Student: The target is an MD-2-related lipid-recognition domain-containing protein from Stentor coeruleus: MKTIILVSILIVFAFAEQNEYGIGQSCDSTTPFVVSNFAVDPFPPTAGVQMNVNMYGTFSKDTYVSDISVRTRLNGGAWSYKYIDVGQTFKYGQVYTFAFPVTAGSTSGLYETQVRLESKEGSPFSCWDFSYHIA
Student: The starting binder is a nanobody: QVQLVESGGGLVQPGGSLRLSCAASGIIFSDSTAGWYRQAPGKQRELVARSPSEDYTIYADSVKGRFTISRDNDKSTVYLQMNSLKPEDTAVYYCNIKEFGFGSSGYTDSWGQGTQVTVSS

Co-folded model of the target and the binder:
């Protein structure tokens, strides 16, 4: 674990990235589900623990969400994919939290995880990216 | 260069079965969502089934319980088993492979040439 010592780490571990939206940042897709907070608990994780993800946002138009796609890679390697059923229509202006578990990797290294909301055809409605290190 | 080779279409009586196959080359199949679409004359192309991974599938309501999509990543091949076929299933069926990793607003799409399925008494 690296710690920003003394340098007034006010909130989180040195490897944790924080911004006004919580953990991580948007990928390419930001609409029609506009993320306003992305929380992961625990974060950063230790090897193999379950992270509870809460992706909070607002729909900017009536949208049928087929599924959530979660993909993770270790050290820039091949992606591993998981899918979570949604199958639900959301209305313009609707605020919603998508909550789901993600198990942290056990092998040492840098993990990158991308979360997408998708249509039945696989078109993204939102994309959020976060990273963590396992010692 | 991406190539998709479709096979398995044909003429069949109502209640019959067909199995479509689509073998892909020139892509990273394990990073692709594979699917089948169909288009009847005068209609828009519609999703029939999609398999983003070996363990996850999505079906159009009109084919649930009758059609089964599957994929074999080792052979870069996606299949559609069509059972209990009805005249309304008559269409040109297209294999579609969308490769992940290219821009979030669009995948690199590849489409087969289509194979005719005709269900008639």
């Amino acid at each position: 674990m690296k710690t920003i010592i003394l340098v007034s780490i006010l909130i989180v571990f040195a490897f944790a990235e924080q911004n006004e939206y919580g953990i991580g940042q948007s990928c390419d897709s930001t609409t029609p589900f506009v993320v306003s907070n992305f929380a992961v608990d625990p974060f950063p994780p230790t090897a193999g623990v379950q992270m509870n993800v809460n992706m909070y946002g607002t729909f900017s138009k009536d949208t049928y969400v087929s599924d959530i796609s979660v993909r993770t890679r270790l050290n820039g390697g091949a992606w591993s994919y998981k899918y979570i059923d949604v199958g639900q229509t959301f209305k313009y202006g609707q605020v919603y939290t998508f909550a789901f578990p993600v198990t942290a990797g056990s092998t040492s290294g840098l993990y990158e995880t991308q979360v997408r909301l998708e249509s039945k055809e696989g078109s993204p409605f939102s994309c959020w990216d976060f990273s963590y290190h396992i010692a | 260069q991406v190539q998709l080779v479709e096979s398995g279409g044909g003429l069949v009586q109502p209640g019959g079965s067909l199995r479509l196959s689509c073998a892909a080359s020139g892509i990273i199949f394990s990073d692709s969502t594979a699917g089948w679409y169909r288009q009847a004359p005068g209609k828009q192309r519609e999703l029939v089934a999609r398999s983003p991974s070996e363990d996850y599938t999505i079906y159009a309501d009109s084919v649930k319980g009758r059609f089964t999509i599957s994929r074999d990543n080792d052979k870069s091949t996606v299949y559609l088993q069509m059972n209990s076929l009805k005249p309304e299933d008559t269409a040109v069926y297209y294999c579609n492979i969308k490769e992940f990793g290219f821009g979030s607003s669009g995948y690199t799409d590849s489409w087969g040439q289509g194979t005719q399925v005709t269900v008639s008494s």
Student: Where does it sit?

Tutor: On a patch of strands and loops with mixed charge. Target D67 and E118 are acidic, R71, R73 and R116 are basic, and Y81, Y83 and P124 offer surfaces to pack on. In the starting model, binder R50 pairs with D67 and E118, Y56 packs on D67, Y83 and D85, and D31 hydrogen-bonds to Y81. Residues are numbered straight along each chain. Everything here is computed, not measured: each effect comes from comparing the interface scores a structure prediction model gives to two designs.

Student: Any binding benefit from D to N at position 31 in CDR1 with S to N at position 104 in CDR3?

Tutor: None. The pair is a predicted liability, and a large one; the reference stays. D31 had its bond to target Y81, while S104 only grazed D28, S29, R116 and P124. The mutant has no reliable modelled pose. Losing the negative charge at 31 may matter, but the replacements came together.

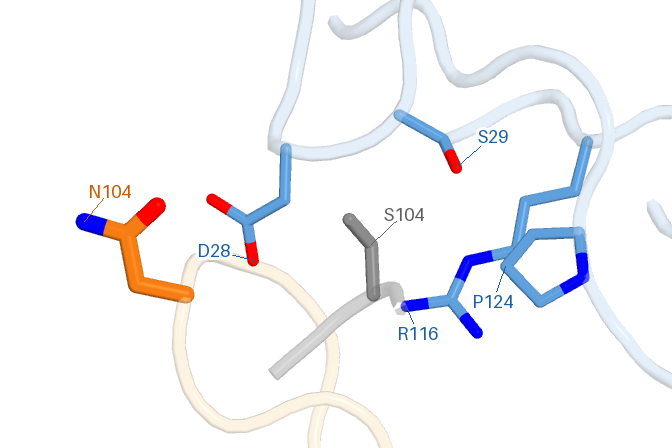
S104N laid onto the earlier design's pose, near target D28, S29, R116 and P124; old side chain gray, new one orange, target residues blue. The close-ups each come from a single predicted structure, whose polar contacts are dashed; the description keeps to bonds found in a majority of the models.

Student: Can a mutant with D to Q at position 31 and G to F at position 101, in CDR3, out-bind the reference?

Tutor: No, it is predicted to fall far short, so neither replacement is kept. D31 again loses its modelled bond to Y81, and G101 had only a light touch on R71. The new pose can't be trusted. Glutamine is uncharged and phenylalanine is far bulkier than glycine; either could be the problem.

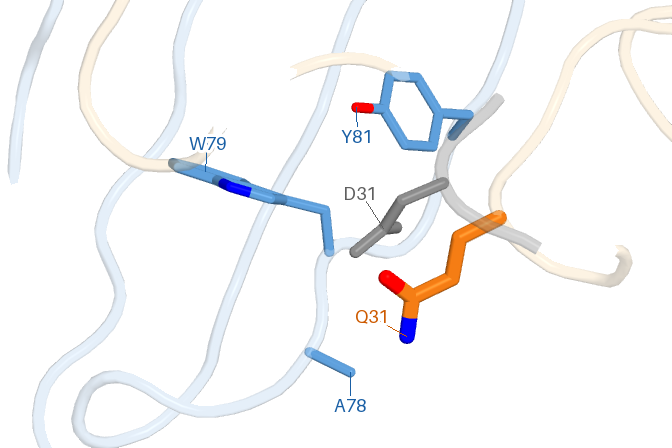
D31Q, near target A78, W79 and Y81.

Student: Describe how the mutant with K to R at position 98 and F to D at position 100, both in CDR3, binds compared with the reference.

Tutor: It is predicted to bind about as well, so the reference doesn't change. The R98 side chain hydrogen-bonds to the backbone of target E121. D100 gives up F100's packing on Y81 for a salt bridge with R116, but sits near the like-charged E118. D31's bond to Y81 also goes. Gains and losses plausibly cancel.

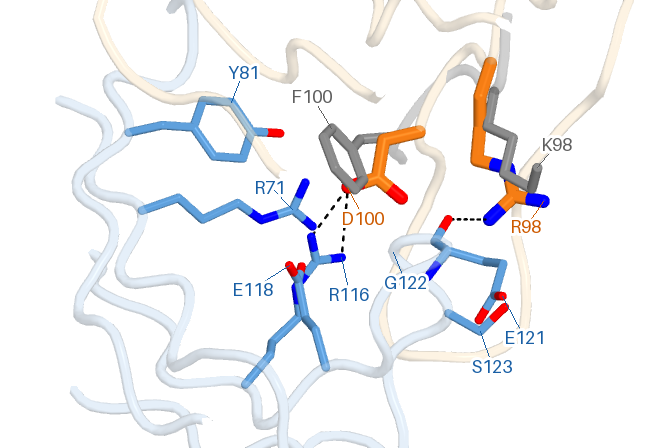
F100D and K98R, with target R71, Y81, R116, E118, E121, G122 and S123.

Student: Will S to T at position 53 in CDR2, plus F to M at position 102 in CDR3, let the binder engage the target more strongly?

Tutor: Yes, more strongly, by prediction. Both replacements carry forward. T53 packs on target Y83 just as S53 did. F102 had no lasting contact, whereas M102 lightly touches R71 and R73, and K98 now packs on G122. Those are small changes, and they don't show which replacement helps.

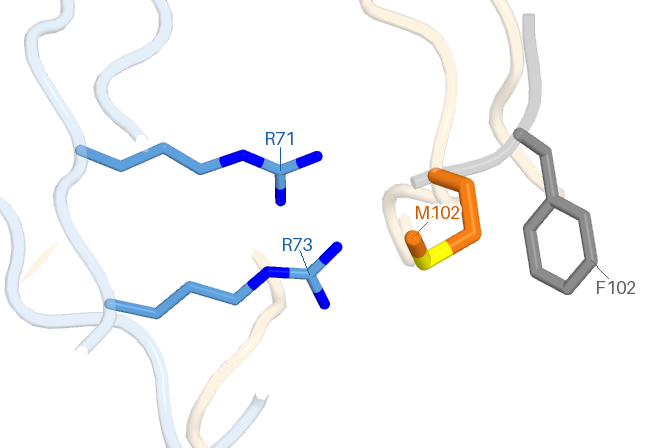
F102M, with the old binder laid onto the new pose, near target R71 and R73.

Student: Any binding benefit from Y to R at position 56 in CDR2 together with M to F at position 102?

Tutor: None; a large predicted loss, and the reference keeps Y56 and M102. Y56 packs on target D67, Y83 and D85 and hydrogen-bonds to D85. The mutant has no dependable pose. F102 was in the starting design, which did have one, so suspicion falls on losing the aromatic ring at 56, though that isn't proven.

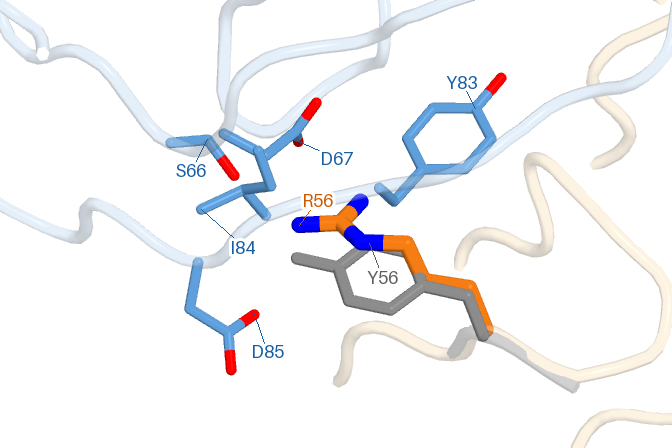
Y56R laid onto the earlier design's pose, with target S66, D67, Y83, I84 and D85.

Student: Can a mutant with R to M at position 50 in CDR2 and F to K at position 100 out-bind the reference?

Tutor: No, it falls far short in the predictions, and the reference holds. R50 forms salt bridges with target D67 and E118, and its side chain bonds to the backbone of S119 and K120. Methionine has no charge to offer those acids, a likely cause. F100, which packed on R116 and P124, changed too, so the blame is shared.

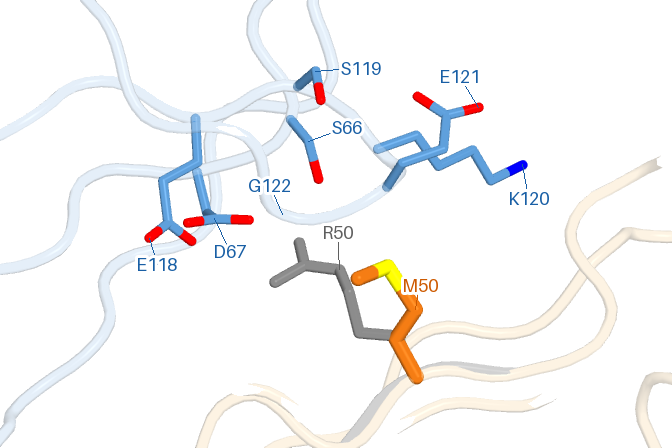
R50M laid onto the earlier design's pose, with target S66, D67, E118, S119, K120, E121 and G122.

Student: Describe how the mutant with G to P at position 101 and S to D at position 104 binds compared with the reference.

Tutor: Far more weakly, by prediction, so both are dropped. G101's backbone had a hydrogen bond to target R71; P101 has no lasting contact. D104 lies close to E112, where two negative charges should repel. M102 gains packing on G77 and A78, evidently not enough to compensate.

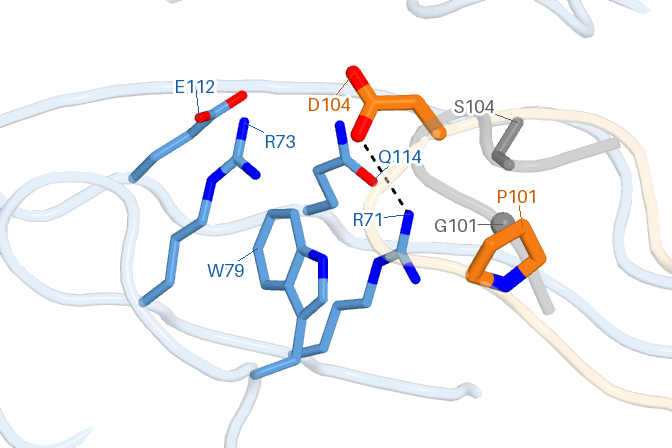
S104D and G101P, with the old binder laid onto the new pose, near target R71, R73, W79, E112 and Q114.

Student: Will R to D at position 50 with S to W at position 104 let the binder engage the target more strongly?

Tutor: No, far less strongly, as modelled; R50 and S104 stay. Aspartate would put a negative charge where R50 had been pairing with target D67 and E118, so repulsion is a reasonable suspect. W104 is also much larger than the serine that skimmed D28 and R116. No trustworthy pose remains to separate the two.

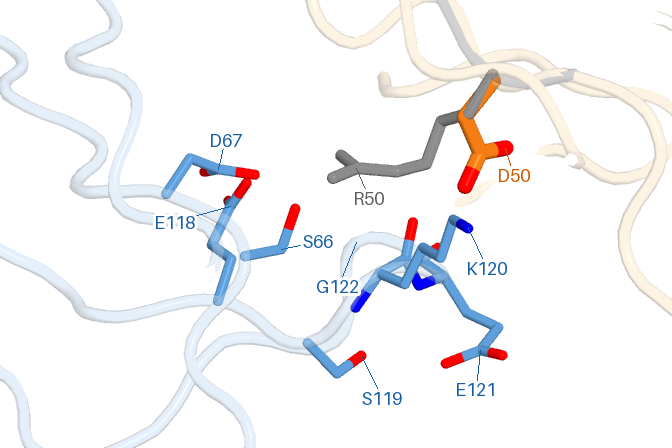
R50D laid onto the earlier design's pose, with target S66, D67, E118, S119, K120, E121 and G122.

Student: Any binding benefit from I to Y at position 58 plus Y to W at position 59, neighbours in CDR2?

Tutor: No, it's a predicted liability, so I58 and Y59 remain. I58 only brushes target S66, D67 and K120, while Y58 packs on K120. Position 59 has no lasting contact before or after. The contacts don't explain the loss.

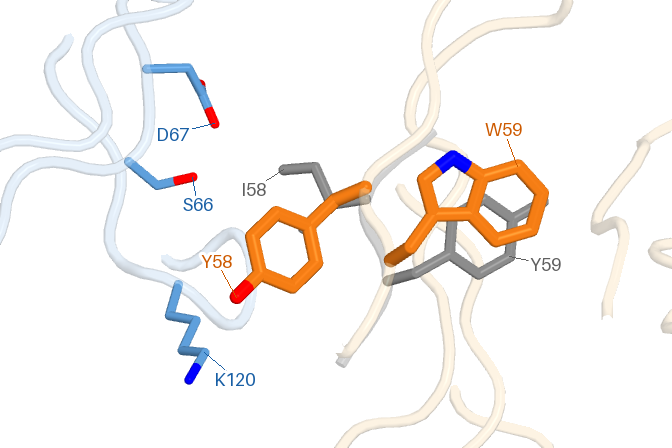
I58Y and Y59W, near target S66, D67 and K120.

Student: Can a mutant with M to Y at position 102 and S to A at position 105, both in CDR3, out-bind the reference?

Tutor: Yes, it is predicted to, and both replacements carry forward. Y102 hydrogen-bonds to target E112 and D129 and packs on Q114, where M102 only touched R71 and R73. A105 keeps a slight touch on D28, while neighbouring S104 gains bonds to D28 and packing on P124. Tyrosine's added polarity may help, but the pair shares the credit.

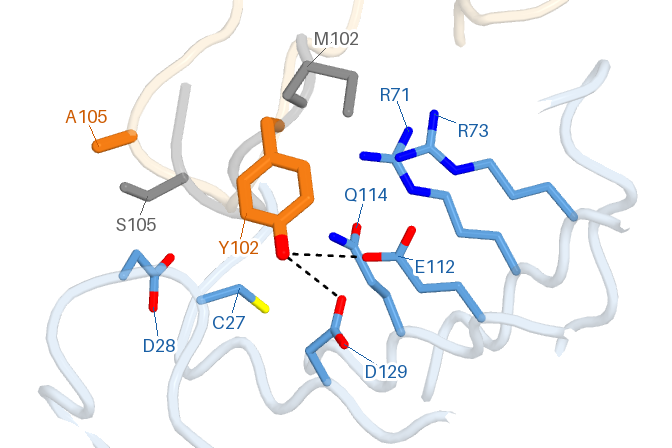
M102Y and S105A, with target C27, D28, R71, R73, E112, Q114 and D129.

Student: Describe how the mutant with G to K at position 101, on its own, binds compared with the reference.

Tutor: It is predicted to bind more weakly, so G101 stays. The backbone bond to target R71 survives, and F100 even gains packing on Y81. The contacts alone therefore don't account for the loss; perhaps a side chain larger than glycine fits poorly here.

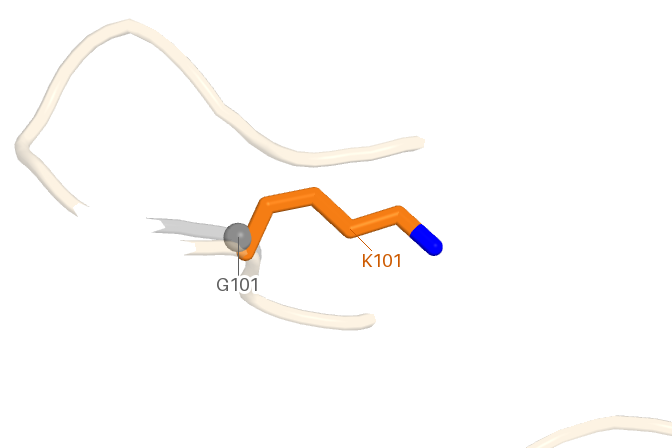
G101K, with no target residue close enough to be drawn.

Student: Will S to L at position 30 in CDR1 and F to L at position 100 let the binder engage the target more strongly?

Tutor: No, far less strongly, by prediction, and neither is kept. S30 goes from a faint touch on target Y81 to no lasting contact. L100 swaps F100's packing on P124 for packing on Y81 and a backbone bond to R71. That looks like a fair exchange, so the contacts leave the size of the drop unexplained.

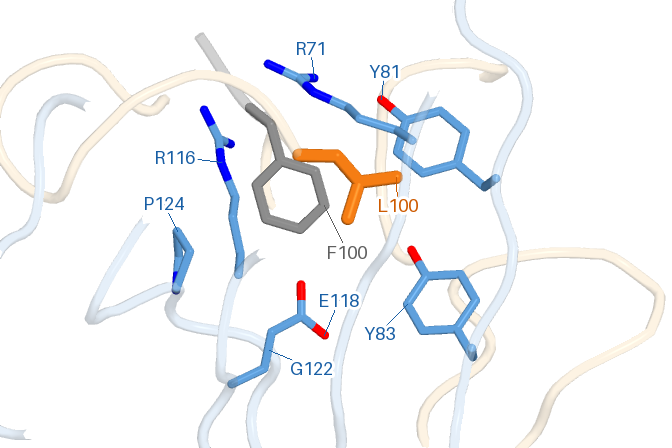
F100L, with target R71, Y81, Y83, R116, E118, G122 and P124.

Student: Any binding benefit from G to M at position 101 with Y to W at position 102?

Tutor: None; the predicted loss is large, and the reference stands. G101's backbone bond to target R71 and Y102's bonds to E112 and D129 no longer appear in a reliable pose. Both new side chains are bulkier, which may be the trouble, but the pair can't be split.

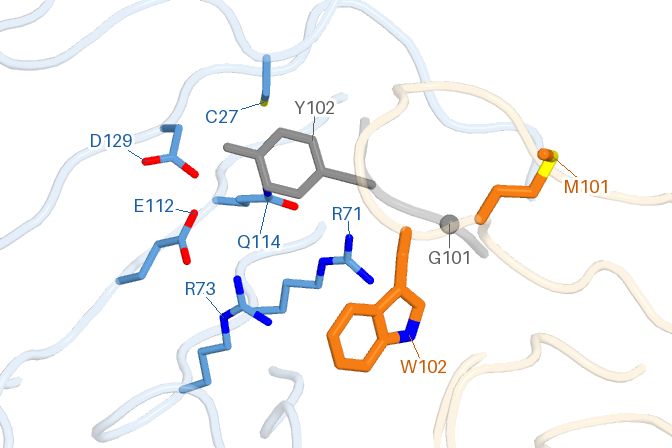
Y102W and G101M laid onto the earlier design's pose, with target C27, R71, R73, E112, Q114 and D129.

Student: Can a mutant with P to Y at position 52 in CDR2 and A to R at position 105 out-bind the reference?

Tutor: No, it is predicted to fall far short, so P52 and A105 stay. P52 packs on target Y83, and A105 sits lightly by D28. Both replacements are much larger, so crowding is possible, but without a dependable pose it can't be pinned on either.

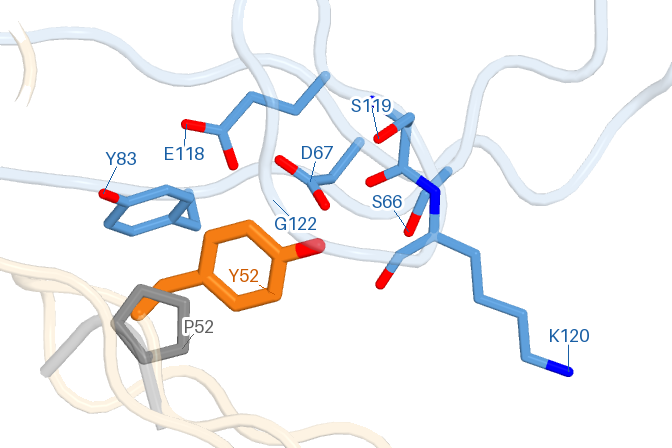
P52Y laid onto the earlier design's pose, with target S66, D67, Y83, E118, S119, K120 and G122.

Student: Describe how the mutant with only Y to Q at position 102 binds compared with the reference.

Tutor: More tightly, by prediction, so Q102 carries forward. The tyrosine's contacts with target E112, D129 and Q114 go, and the backbone at Q102 bonds to R73 and W79 instead. F100 gains packing on Y81, A105 packs on C127, and S104 trades its D28 and P124 contacts for a backbone bond to R71. Perhaps the smaller side chain lets the loop settle closer.

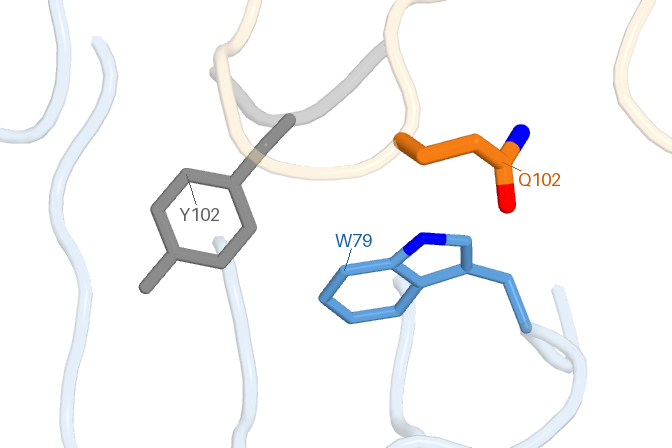
Y102Q, with the old binder laid onto the new pose, near target W79.

Student: Will Y to N at position 56 and G to S at position 106, in CDR3, let the binder engage the target more strongly?

Tutor: No, far less strongly in the predictions; both are rejected. Asparagine is polar but has no ring to replace Y56's packing on target D67, Y83 and D85, a likely weakness. G106 only skimmed D28, though its change can't be excluded as a cause.

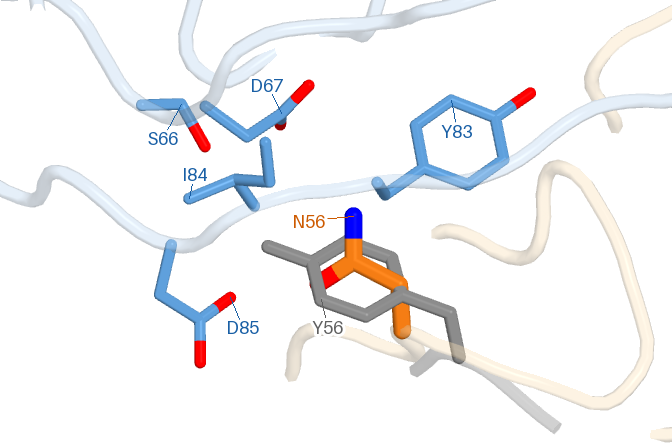
Y56N, with target S66, D67, Y83, I84 and D85.

Student: Any binding benefit from Y to T at position 56 plus Y to N at position 107, in CDR3?

Tutor: None, and the predicted loss is large; the reference keeps both tyrosines. Y56 has the contacts already described, and Y107 hydrogen-bonds to target S123 and packs on S123 and P124. Two aromatic rings vanish at once, which probably hurts, but the shares are unknown.

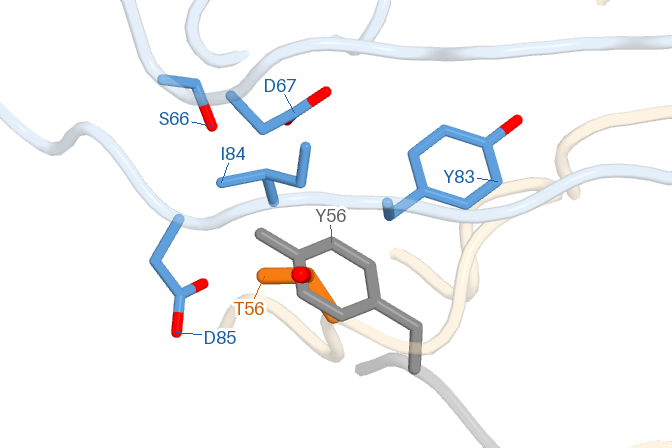
Y56T laid onto the earlier design's pose, with target S66, D67, Y83, I84 and D85.

Student: Can a mutant with K to H at position 98 alone out-bind the reference?

Tutor: No, it falls far short, by prediction, so K98 stays. K98 packs on target E121, G122 and S123; H98 has no lasting contact. D31's packing on Y81, Y37's on E121 and R50's bond to S66 go too, despite a new salt bridge from D61 to K120. Histidine is shorter and mostly uncharged, a poorer partner for E121.

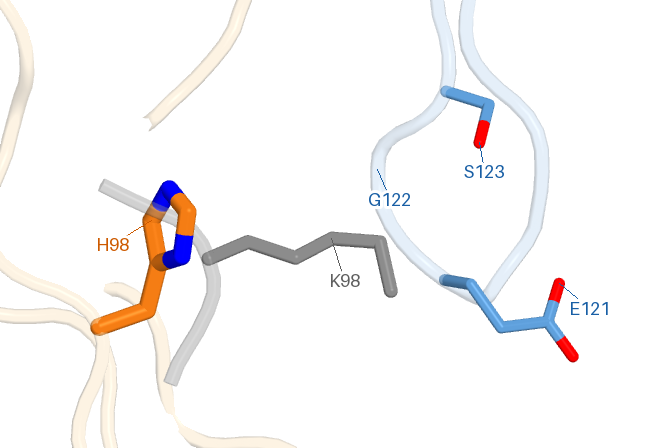
K98H, with target E121, G122 and S123.

Student: So which design ends up best?

Tutor: The one carrying S53T, F102Q and S105A, predicted to be far better than the start: QVQLVESGGGLVQPGGSLRLSCAASGIIFSDSTAGWYRQAPGKQRELVARSPTEDYTIYADSVKGRFTISRDNDKSTVYLQMNSLKPEDTAVYYCNIKEFGQGSAGYTDSWGQGTQVTVSS

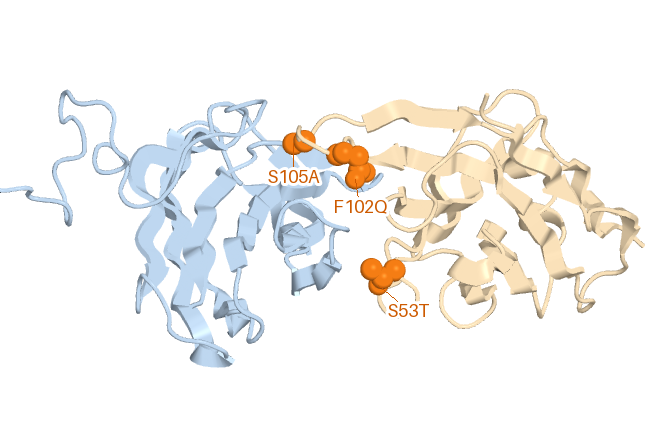
The whole final complex, target pale blue and binder pale orange, with the side chains that differ from the start as orange spheres.

Student: What does this target want from a binder?

Tutor: The predictions favor a positive, long side chain at 50, facing target D67 and E118, and a tyrosine at 56 against D67, Y83 and D85. Every change tried at either position failed, though always alongside another edit. They favor lysine at 98 beside E121: histidine alone did badly, while arginine held level when paired with F100D. Keep glycine at 101, since lysine alone weakened binding and the bulkier pairs did worse. Position 102 is adjustable, and glutamine beat tyrosine in a clean comparison. More tentatively, because the edits were paired, keep aspartate at 31 by Y81, proline at 52 by Y83, tyrosine at 107 by S123 and P124, and small side chains at 104 and 105. Above all, avoid negative charge near D67 and E118, and bulk in the tight stretches of CDR3. Whether any of these designs really binds remains unknown.